The binder covers a mostly loop-built surface on the U-box domain of Arabidopsis thaliana U-box domain-containing protein 26. Two loops rich in nonpolar side chains lie beside a helix bearing a tryptophan, and charged residues border the patch. The binder is an antibody Fv, numbered sequentially along each chain. Its residues are labelled heavy or light, and residues without either label belong to the target.

Target sequence: QIPYHFRCPISLDLMSDPVTISTGQTYDRTSIDSWIAMGNTTCPVTRVALSDFTLIPNHTLRRLIQEWCVANRSN

Starting design: VH: QVQLVQSGAEVKKPGSSVKVSCKASGGTDSVNYIHWVRQAPGQGLEYLGYIIMLLGKANYNEKFKGRVTITADKSTSTAYMELSSLRSEDTAVYYCARTDLSDDGHAEHYWGQGTMVTVSS VL: DVVMTQSPLSLPVTLGQPASISCRSSQSLLDSDDNIYRYWFQQRPGQSPRRLIYKLSTRDSGVPDRFSGSGSGTDFTLKISRVEAEDVGVYYCMQDENGLQTFGQGTKLEIK

Structure prediction before any mutation:
């Protein structure tokens, strides 16, 4: 069972490259890139307008996900 | 208001394929998911899978993996479900249903009218 | 595989009386966040299904307050405090696990 906080809100899958946007929400990079590439200017979850399109890597979350994956390895 | 309009009824022979369309209108700027659910005559609801319209990524109920293909055309806001190697037990009404990421709930808020698929010789 | 078991499968009810439908999941949902993945659907004769309850106990827009949902662990329940003629139909519970949905067998509610 994948922890709720390790799933991308858009893809519903385990994040491989978690990034945080100007609203403080975290998504998988490829998912939020697709949203922005379609011309959207809002946070998908909150609908709040983005002040910029900077994607900030969430290194702590990435490490926690990697540690979880190692602990739950099934080959 | 979101409306889902499905393609018309189909009569198919065993071993063939069917492709049902589901066109959404009236939607807002939101990440949305199109689910496919079927109902054989006199039977309950059976889940087939879903697609994330933004990503074109589909996920399937393992029971149907290999026979069902769910695709999307974002430019027309249309999802498709194709079921191959049809058998008589695939005779059912096929529904599409939509959930938006920003919706209060996470499951099938909007439903299409259903598409009857009859598989007979 | 998740199995959703509904009880009863047939529910004849006298008009104006209460009704209760139970659903049991073969998988435990022990996390409070997992409760948001529990649903009830209503299907009136000849119609598409309609979402009735989501997030275990939240009524959808336009759903009368005589409908209520509750539950804990593997068990959840739909209650109708006073059955009306318009409530005739089949009721389905559903569990959504990471986008993979499992429906119960359905409970046919009839006025006797």
């Amino acid at each position: 069972q994948i922890p709720y906080h390790f799933r991308c809100p858009i893809s519903l899958d385990l994040m491989s490259d978690p990034v945080t946007i100007s609203t403080g929400q975290t998504y998988d990079r490829t998912s939020i890139d697709s949203w922005i590439a379609m011309g959207n200017t809002t946070c998908p979850v909150t609908r709040v307008a983005l002040s910029d399109f900077t994607l900030i890597p969430n290194h702590t979350l990435r490490r926690l996900i990697q540690e979880w994956c190692v602990a739950n390895r099934s080959n | 208001q979101v409306q889902l309009v499905q393609s018309g009824a189909e009569v198919k022979k065993p071993g063939s394929s069917v492709k049902v369309s589901c066109k959404a209108s009236g939607g807002t700027d939101s990440v949305n998911y199109i689910h496919w659910v079927r109902q054989a005559p006199g039977q309950g609801l059976e889940y087939l899978g879903y697609i994330i319209m933004l990503l074109g990524k589909a996920n399937y109920n393992e029971k149907f993996k290999g026979r069902v293909t769910i695709t999307a055309d974002k430019s027309t806001s249309t999802a498709y479900m194709e079921l191959s190697s049809l058998r008589s037990e695939d005779t059912a009404v096929y529904y599409c249903a939509r959930t938006d990421l920003s919706d209060d709930g996470h499951a099938e808020h909007y439903w299409g009218q259903g598409t009857m698929v009859t598989v007979s010789s | 595989d998740v199995v959703m078991t509904q009880s009863p499968l047939s529910l004849p009810v006298t008009l104006g009386q209460p009704a209760s439908i139970s659903c049991r999941s073969s998988q435990s949902l022990l996390d409070s966040d997992d409760n948001i993945y529990r649903y009830w659907f209503q299907q009136r004769p000849g119609q598409s299904p309609r979402r009735l309850i989501y997030k275990l106990s939240t009524r959808d827009s336009g759903v009368p307050d005589r409908f209520s949902g509750s539950g804990s662990g593997t068990d959840f329940t739909l209650k109708i405090s006073r059955v009306e003629a318009e409530d005739v139909g089949v009721y389905y519970c559903m569990q959504d696990e990471n986008g993979l949905q499992t429906f119960g067998q359905g409970t046919k509610l009839e006025i006797k």

All structures and outcomes described here are computed, and none has been measured in an experiment. In the starting design, which is the current lead at the outset, heavy Tyr33 hydrogen-bonds to the backbone of target Pro9 and Ile10 and shares Leu12 with heavy Tyr50. Heavy Val31, Ile52, Leu54 and Leu55 cover Ile10, Ser11 and the helix, while heavy Leu101 and Ser102 meet Pro44 and Arg47 in the other loop. Heavy Lys57 forms a salt bridge with Asp13, and light Asn98 hydrogen-bonds to Arg7.

The first trial, heavy Y33E/L101G/S102N, comes out far behind in the prediction. The variant cannot be placed reliably, so only the old contacts offer an explanation. Glutamate lacks both the ring that rests on Leu12 and the hydroxyl that can donate to the target backbone, while glycine leaves nothing to cover Pro44. Both target loops probably lose their partners at once.

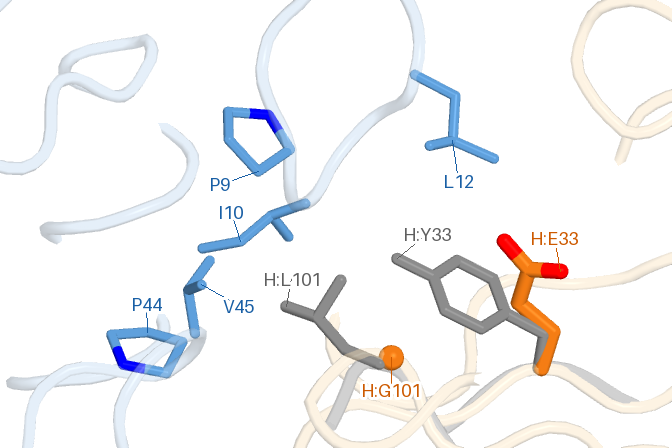
Heavy Y33E/L101G is laid onto the earlier pose, with old side chains in gray, new ones in orange, and target Pro9, Ile10, Leu12 and Pro44 in blue. Here and below, any dashes link polar atoms that lie close in one sampled model; some don't hold up in repeat predictions, and the text doesn't count them.

Heavy V31L/L54V/L55K also falls far behind, with no dependable binding mode. The original side chains form a nonpolar cover over Ile10, Ser11, Ser31, Ser34 and Trp35. Resizing two of them and putting a charge beside Ile10 plausibly spoils that fit.

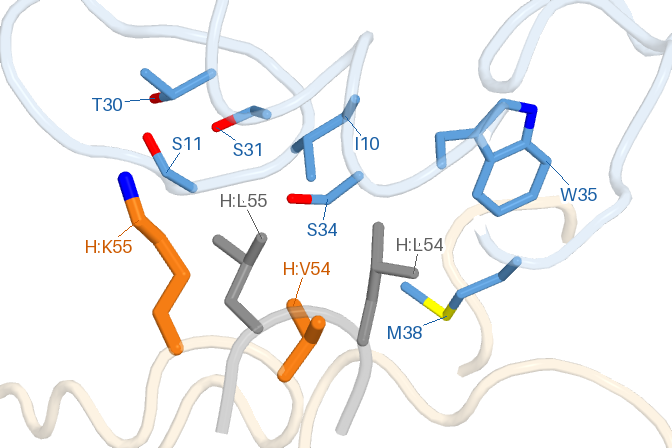
Heavy L54V/L55K is shown with target Ile10, Ser11, Ser31, Ser34 and Trp35.

The prediction puts heavy Y50K/L54Q with light D33W far behind, and leaves its pose uncertain. Polar side chains replace those that lie against Leu12 and Trp35, which probably costs hydrophobic packing. Light Asp33 has no stable contact to lose.

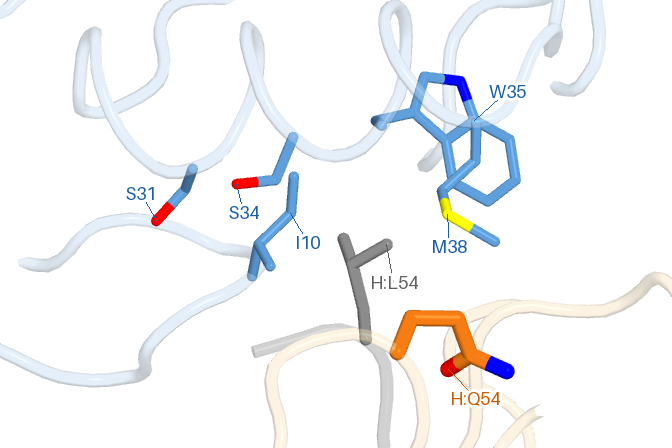
Heavy L54Q is laid onto the earlier pose beside target Ser34 and Trp35.

Heavy D103Y/E108G with light D96E comes out far ahead and becomes the current lead. Whereas heavy Asp103 has no lasting contact, the tyrosine lies against Val45 and forms a backbone-to-backbone hydrogen bond with it. Heavy Leu101 also gains contact with Ile10 and Val45. Replacing a carboxylate near a valine with a ring may let CDR-H3 settle onto the target. The other two edits make no steady contact but could influence loop shape, so the credit belongs to the set.

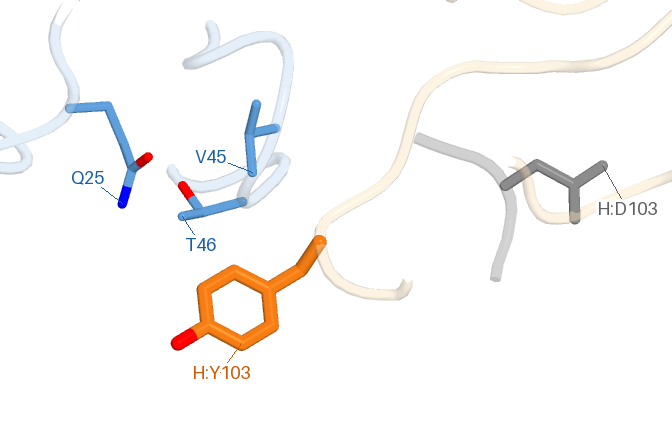
Heavy D103Y is shown with target Gln25, Val45 and Thr46, the old binder laid onto the new pose.

Built on this lead, heavy I52Q/L54Y with light D33I finishes far behind and yields no trustworthy pose. Heavy Ile52 normally rests on Ser11, and heavy Leu54 on Ser34 and Trp35. A flexible amide and a bulky ring may fit these places less well than compact aliphatic groups.

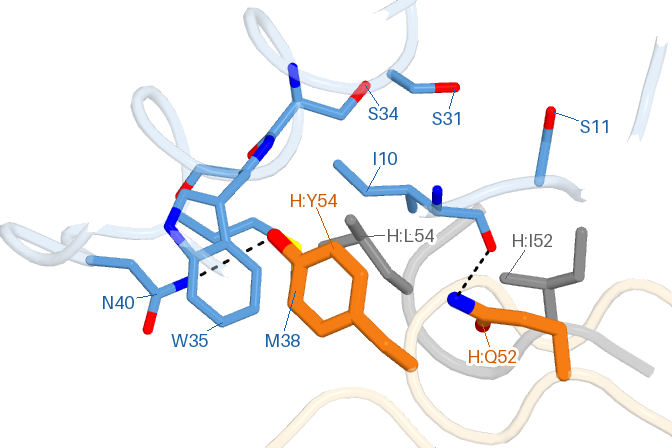
Heavy I52Q/L54Y appears with target Ser11, Ser34 and Trp35.

With heavy Y33D/Y50R/L54F, the design drops far behind and docks differently. Heavy Asp33 only grazes Val45 and Arg47, heavy Arg50 hydrogen-bonds to the Thr46 backbone, and heavy Phe54 moves to Tyr4, Pro9 and Val45. Exchanging both tyrosines around Leu12 for charged residues probably removes much of what holds the original orientation.

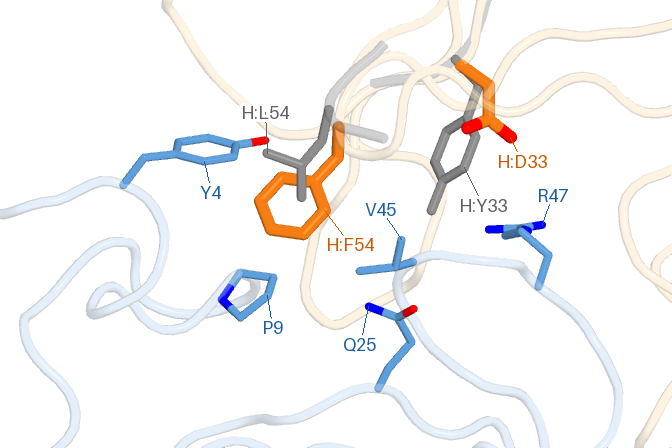
Heavy Y33D/L54F is shown with target Tyr4, Pro9, Val45 and Arg47, the old binder laid onto the new pose.

Heavy Y33T/I52N with light E97T comes out behind. Threonine at heavy 33 loses the backbone hydrogen bonds and scarcely reaches Leu12, and heavy Tyr50, Leu54 and Leu101 each lose some packing. Heavy Asn52, however, bonds to the Ile10 backbone, and the light chain picks up Ile2 and Pro3, which may partly compensate.

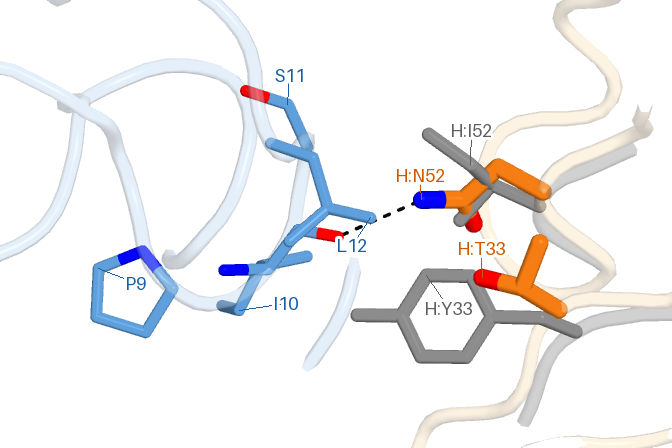
Heavy Y33T/I52N is drawn beside target Pro9, Ile10, Ser11 and Leu12.

Heavy Y103L with light L56V/E97L moves ahead in the prediction, and all three edits pass into the current lead. Heavy Leu103 keeps both the backbone hydrogen bond and the packing with Val45, a natural partner for an aliphatic side chain. Light Val56 has no steady contact, and light Leu97 only brushes Gln1, as the glutamate does. These essentially unchanged contacts do not explain the gain.

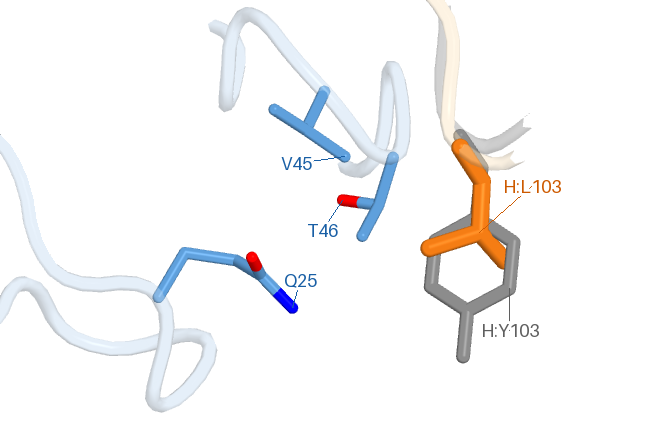
Heavy Y103L is shown with target Gln25, Val45 and Thr46.

Heavy N32T/L103Y with light R38K falls behind the new lead. The restored tyrosine holds Val45 and also touches Thr46, but heavy Val31 loses its contact with Pro44. Neither of the other edited positions engages the target, so any effect of theirs is presumably indirect.

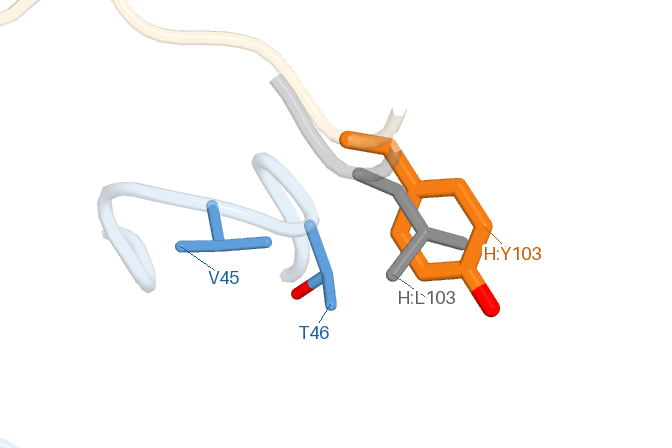
Heavy L103Y appears beside target Val45 and Thr46.

The trial of heavy H109D with light L30V/R38K ends far behind. None of these positions holds the target before or after, yet the pose shifts, heavy Val31 leaves Pro44 and light Asn98 loses its packing against Arg7. Residues outside the interface may therefore support the loops within it. Light R38K is shared with the preceding trial, but is not tested alone.

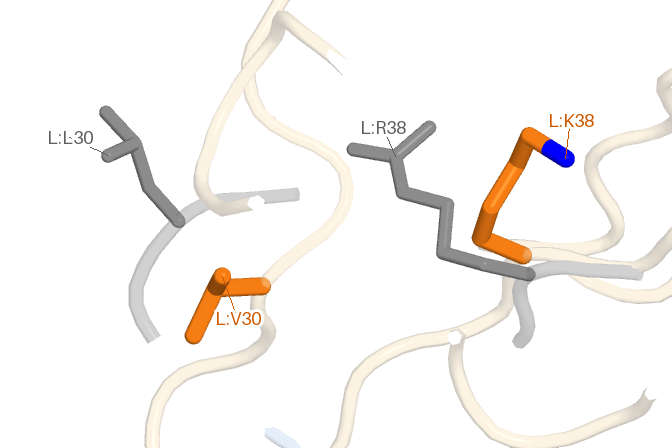
Light L30V/R38K is shown with the old binder laid onto the new pose and no target residue near enough to draw.

Heavy D29N/D100E with light V56L comes out about level, and the current lead is kept. Heavy Asn29 turns a glancing contact with Asn40 into a hydrogen bond, heavy 100 stays at the fringe of Arg47, and light 56 still has no partner. A peripheral hydrogen bond may gain little because it replaces bonds to water.

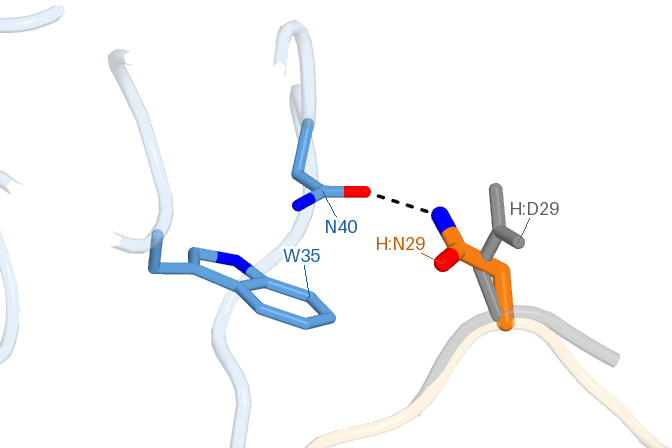
Heavy D29N is drawn with target Trp35 and Asn40.

Heavy Y33W/S102K with light D31N lands far behind in the prediction. Tryptophan still covers Leu12 but makes neither hydrogen bond to the Pro9 and Ile10 backbone, and heavy Leu101 loses Ile10. Aromatic bulk alone thus seems insufficient. The lysine also brings a positive charge near Arg47, and light 31 loses a faint contact with Tyr4.

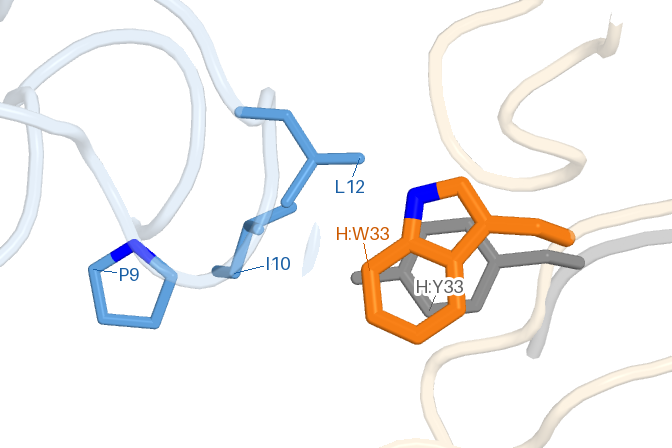
Heavy Y33W is shown against target Pro9, Ile10 and Leu12.

Heavy T28S/L101A/L103D comes out far behind, without a reliable placement. In the current lead, heavy Leu101 spans both target loops, touching Pro9, Ile10, Pro44 and Val45, and alanine is probably too short to do so. Aspartate at heavy 103 returns a charge to the neighbourhood of Val45, while heavy Thr28 has only a marginal contact to give up.

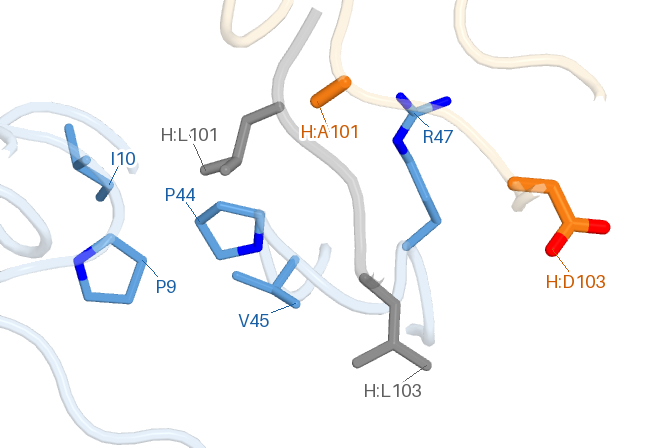
Heavy L101A/L103D is laid onto the earlier pose with target Pro9, Ile10, Pro44, Val45 and Arg47.

Combining heavy Y50F/S102Q with light G99L leaves the design far behind. Light Leu99 now presses on Leu12, while heavy Phe50 hardly meets it and heavy Gln102 has no stable partner. Heavy Leu101 loses Pro9 and Ile10, and light Asn98 loses its hydrogen bond to Arg7. The added bulk may win one contact by displacing its neighbours.

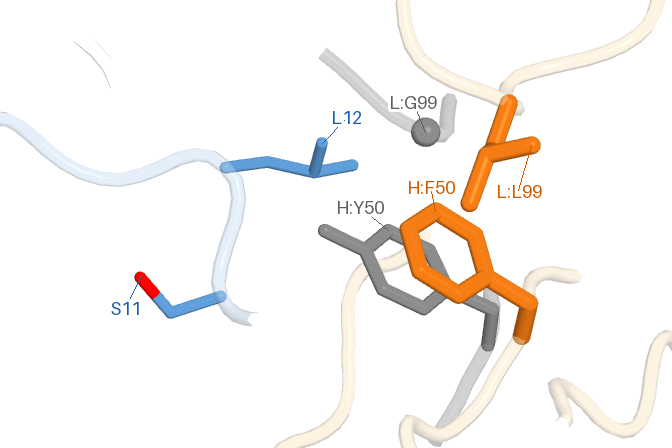
Heavy Y50F and light G99L appear with target Ser11 and Leu12.

Heavy Y33F/L101M with light L30I is likewise far behind. Methionine preserves the contacts of heavy Leu101, and light 30 still makes none of note. Phenylalanine keeps Leu12 but, lacking the hydroxyl, loses the bonds to the Pro9 and Ile10 backbone. The pose shifts and heavy Leu55 parts from Ser31. The missing hydroxyl is the likeliest cause, although the trial does not isolate it.

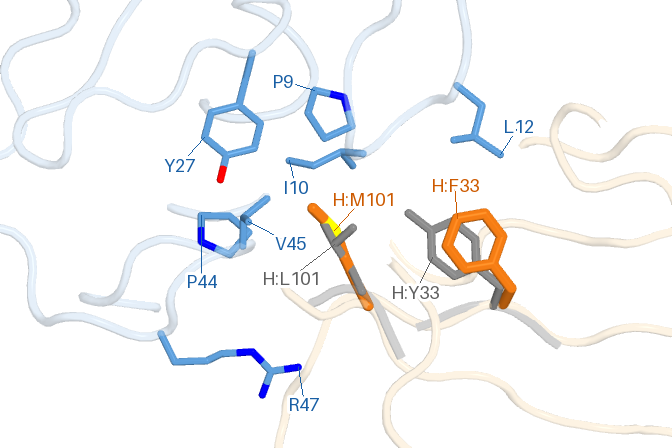
Heavy Y33F/L101M is shown with target Pro9, Ile10, Leu12, Pro44 and Val45.

For heavy L103Y with light Y37N/N98F, the prediction is roughly a tie, and the current lead stands. Heavy Tyr103 keeps the Val45 contacts, light Asn37 gives up Tyr4, and light Phe98 lies against Arg7 without a hydrogen bond. These lost light-chain interactions appear dispensable, unless the edits offset one another.

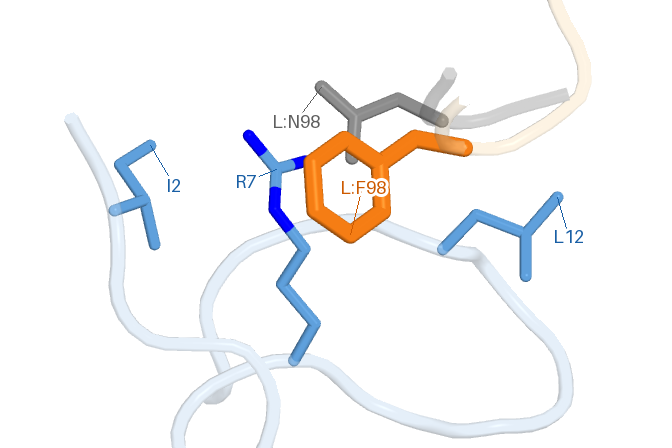
Light N98F is drawn beside target Ile2, Arg7 and Leu12.

Heavy L54Y/L101K with light Y37P falls far behind, and no credible pose emerges. Lysine would carry a charge into the nonpolar site of heavy Leu101, and tyrosine may crowd Ser34 and Trp35. Proline removes the ring that meets Tyr4 and could distort CDR-L1.

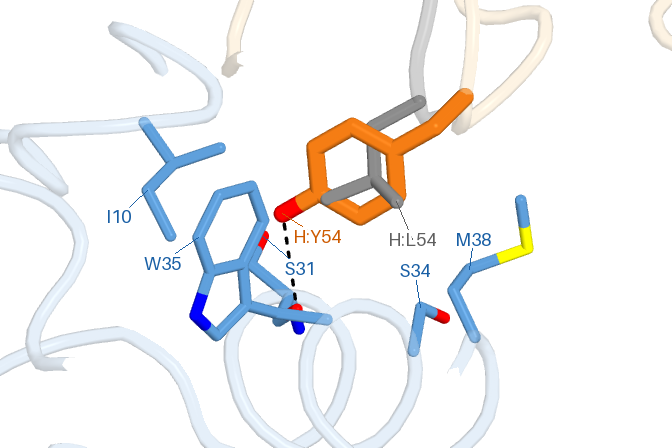
Heavy L54Y appears with target Ser31, Ser34, Trp35 and Met38.

Heavy Y33V/S102H with light S32V comes out far behind, again with its placement unresolved. Valine cannot supply the side-chain hydrogen bonds of heavy Tyr33, and histidine may be too large beside Val45 and Arg47. The effect of changing light Ser32, which rests on Tyr4, cannot be separated from these.

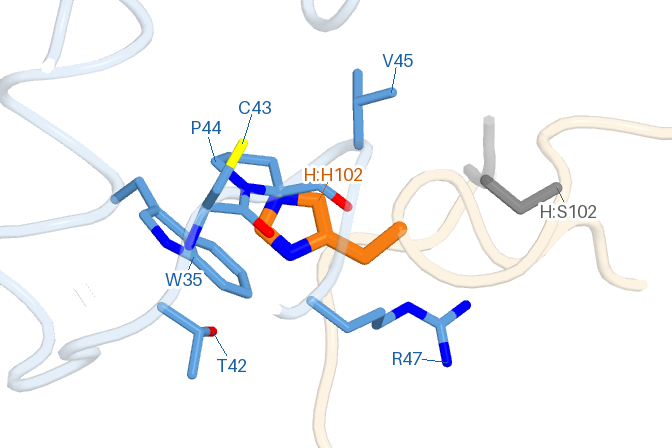
Heavy S102H is laid onto the earlier pose near target Pro44, Val45 and Arg47.

The best design overall is the lead from the eighth trial, which comes out far ahead of the start and has a confidently predicted interface. Relative to the start, it carries heavy D103L/E108G and light L56V/D96E/E97L.

Final design: VH: QVQLVQSGAEVKKPGSSVKVSCKASGGTDSVNYIHWVRQAPGQGLEYLGYIIMLLGKANYNEKFKGRVTITADKSTSTAYMELSSLRSEDTAVYYCARTDLSLDGHAGHYWGQGTMVTVSS VL: DVVMTQSPLSLPVTLGQPASISCRSSQSLLDSDDNIYRYWFQQRPGQSPRRLIYKVSTRDSGVPDRFSGSGSGTDFTLKISRVEAEDVGVYYCMQELNGLQTFGQGTKLEIK

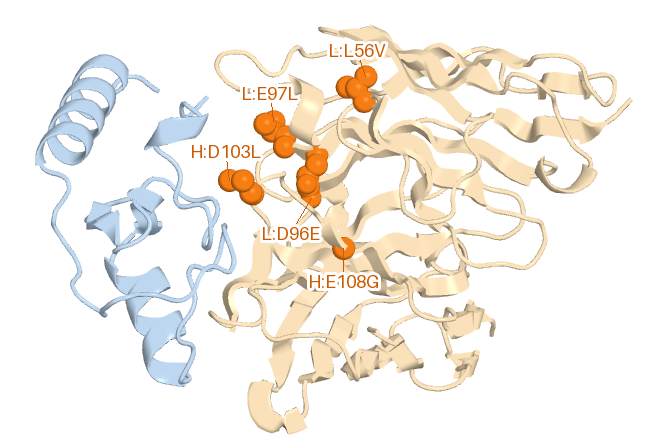
The final complex is shown with the target in pale blue, the binder in pale orange, and side chains that differ from the start as orange spheres.

The predictions favor a binder that covers this target's nonpolar loops and hydrogen-bonds to their backbone, chiefly through the heavy chain. Heavy 33 is best served by tyrosine, whose ring meets Leu12 and whose hydroxyl reaches Pro9 and Ile10. Leucine at heavy 101 bridges the two loops, and leucine or tyrosine at heavy 103 lies against Val45 while pairing with its backbone. Compact aliphatic residues at heavy 31, 52, 54 and 55 cover Ile10, Ser11 and the Trp35 helix, with heavy Tyr50 on Leu12 and heavy Lys57 opposite Asp13. The light-chain contacts with Tyr4 and Arg7 seem more tolerant of change.

Because the edits come in groups, the cautions for single positions are inferences. The predictions favor keeping charge away from the nonpolar contacts, retaining the hydroxyl at heavy 33 and the leucine at heavy 54, and avoiding larger side chains at heavy 102. They also favor care with residues such as light Arg38, which make no steady contact but may hold the binding loops in place.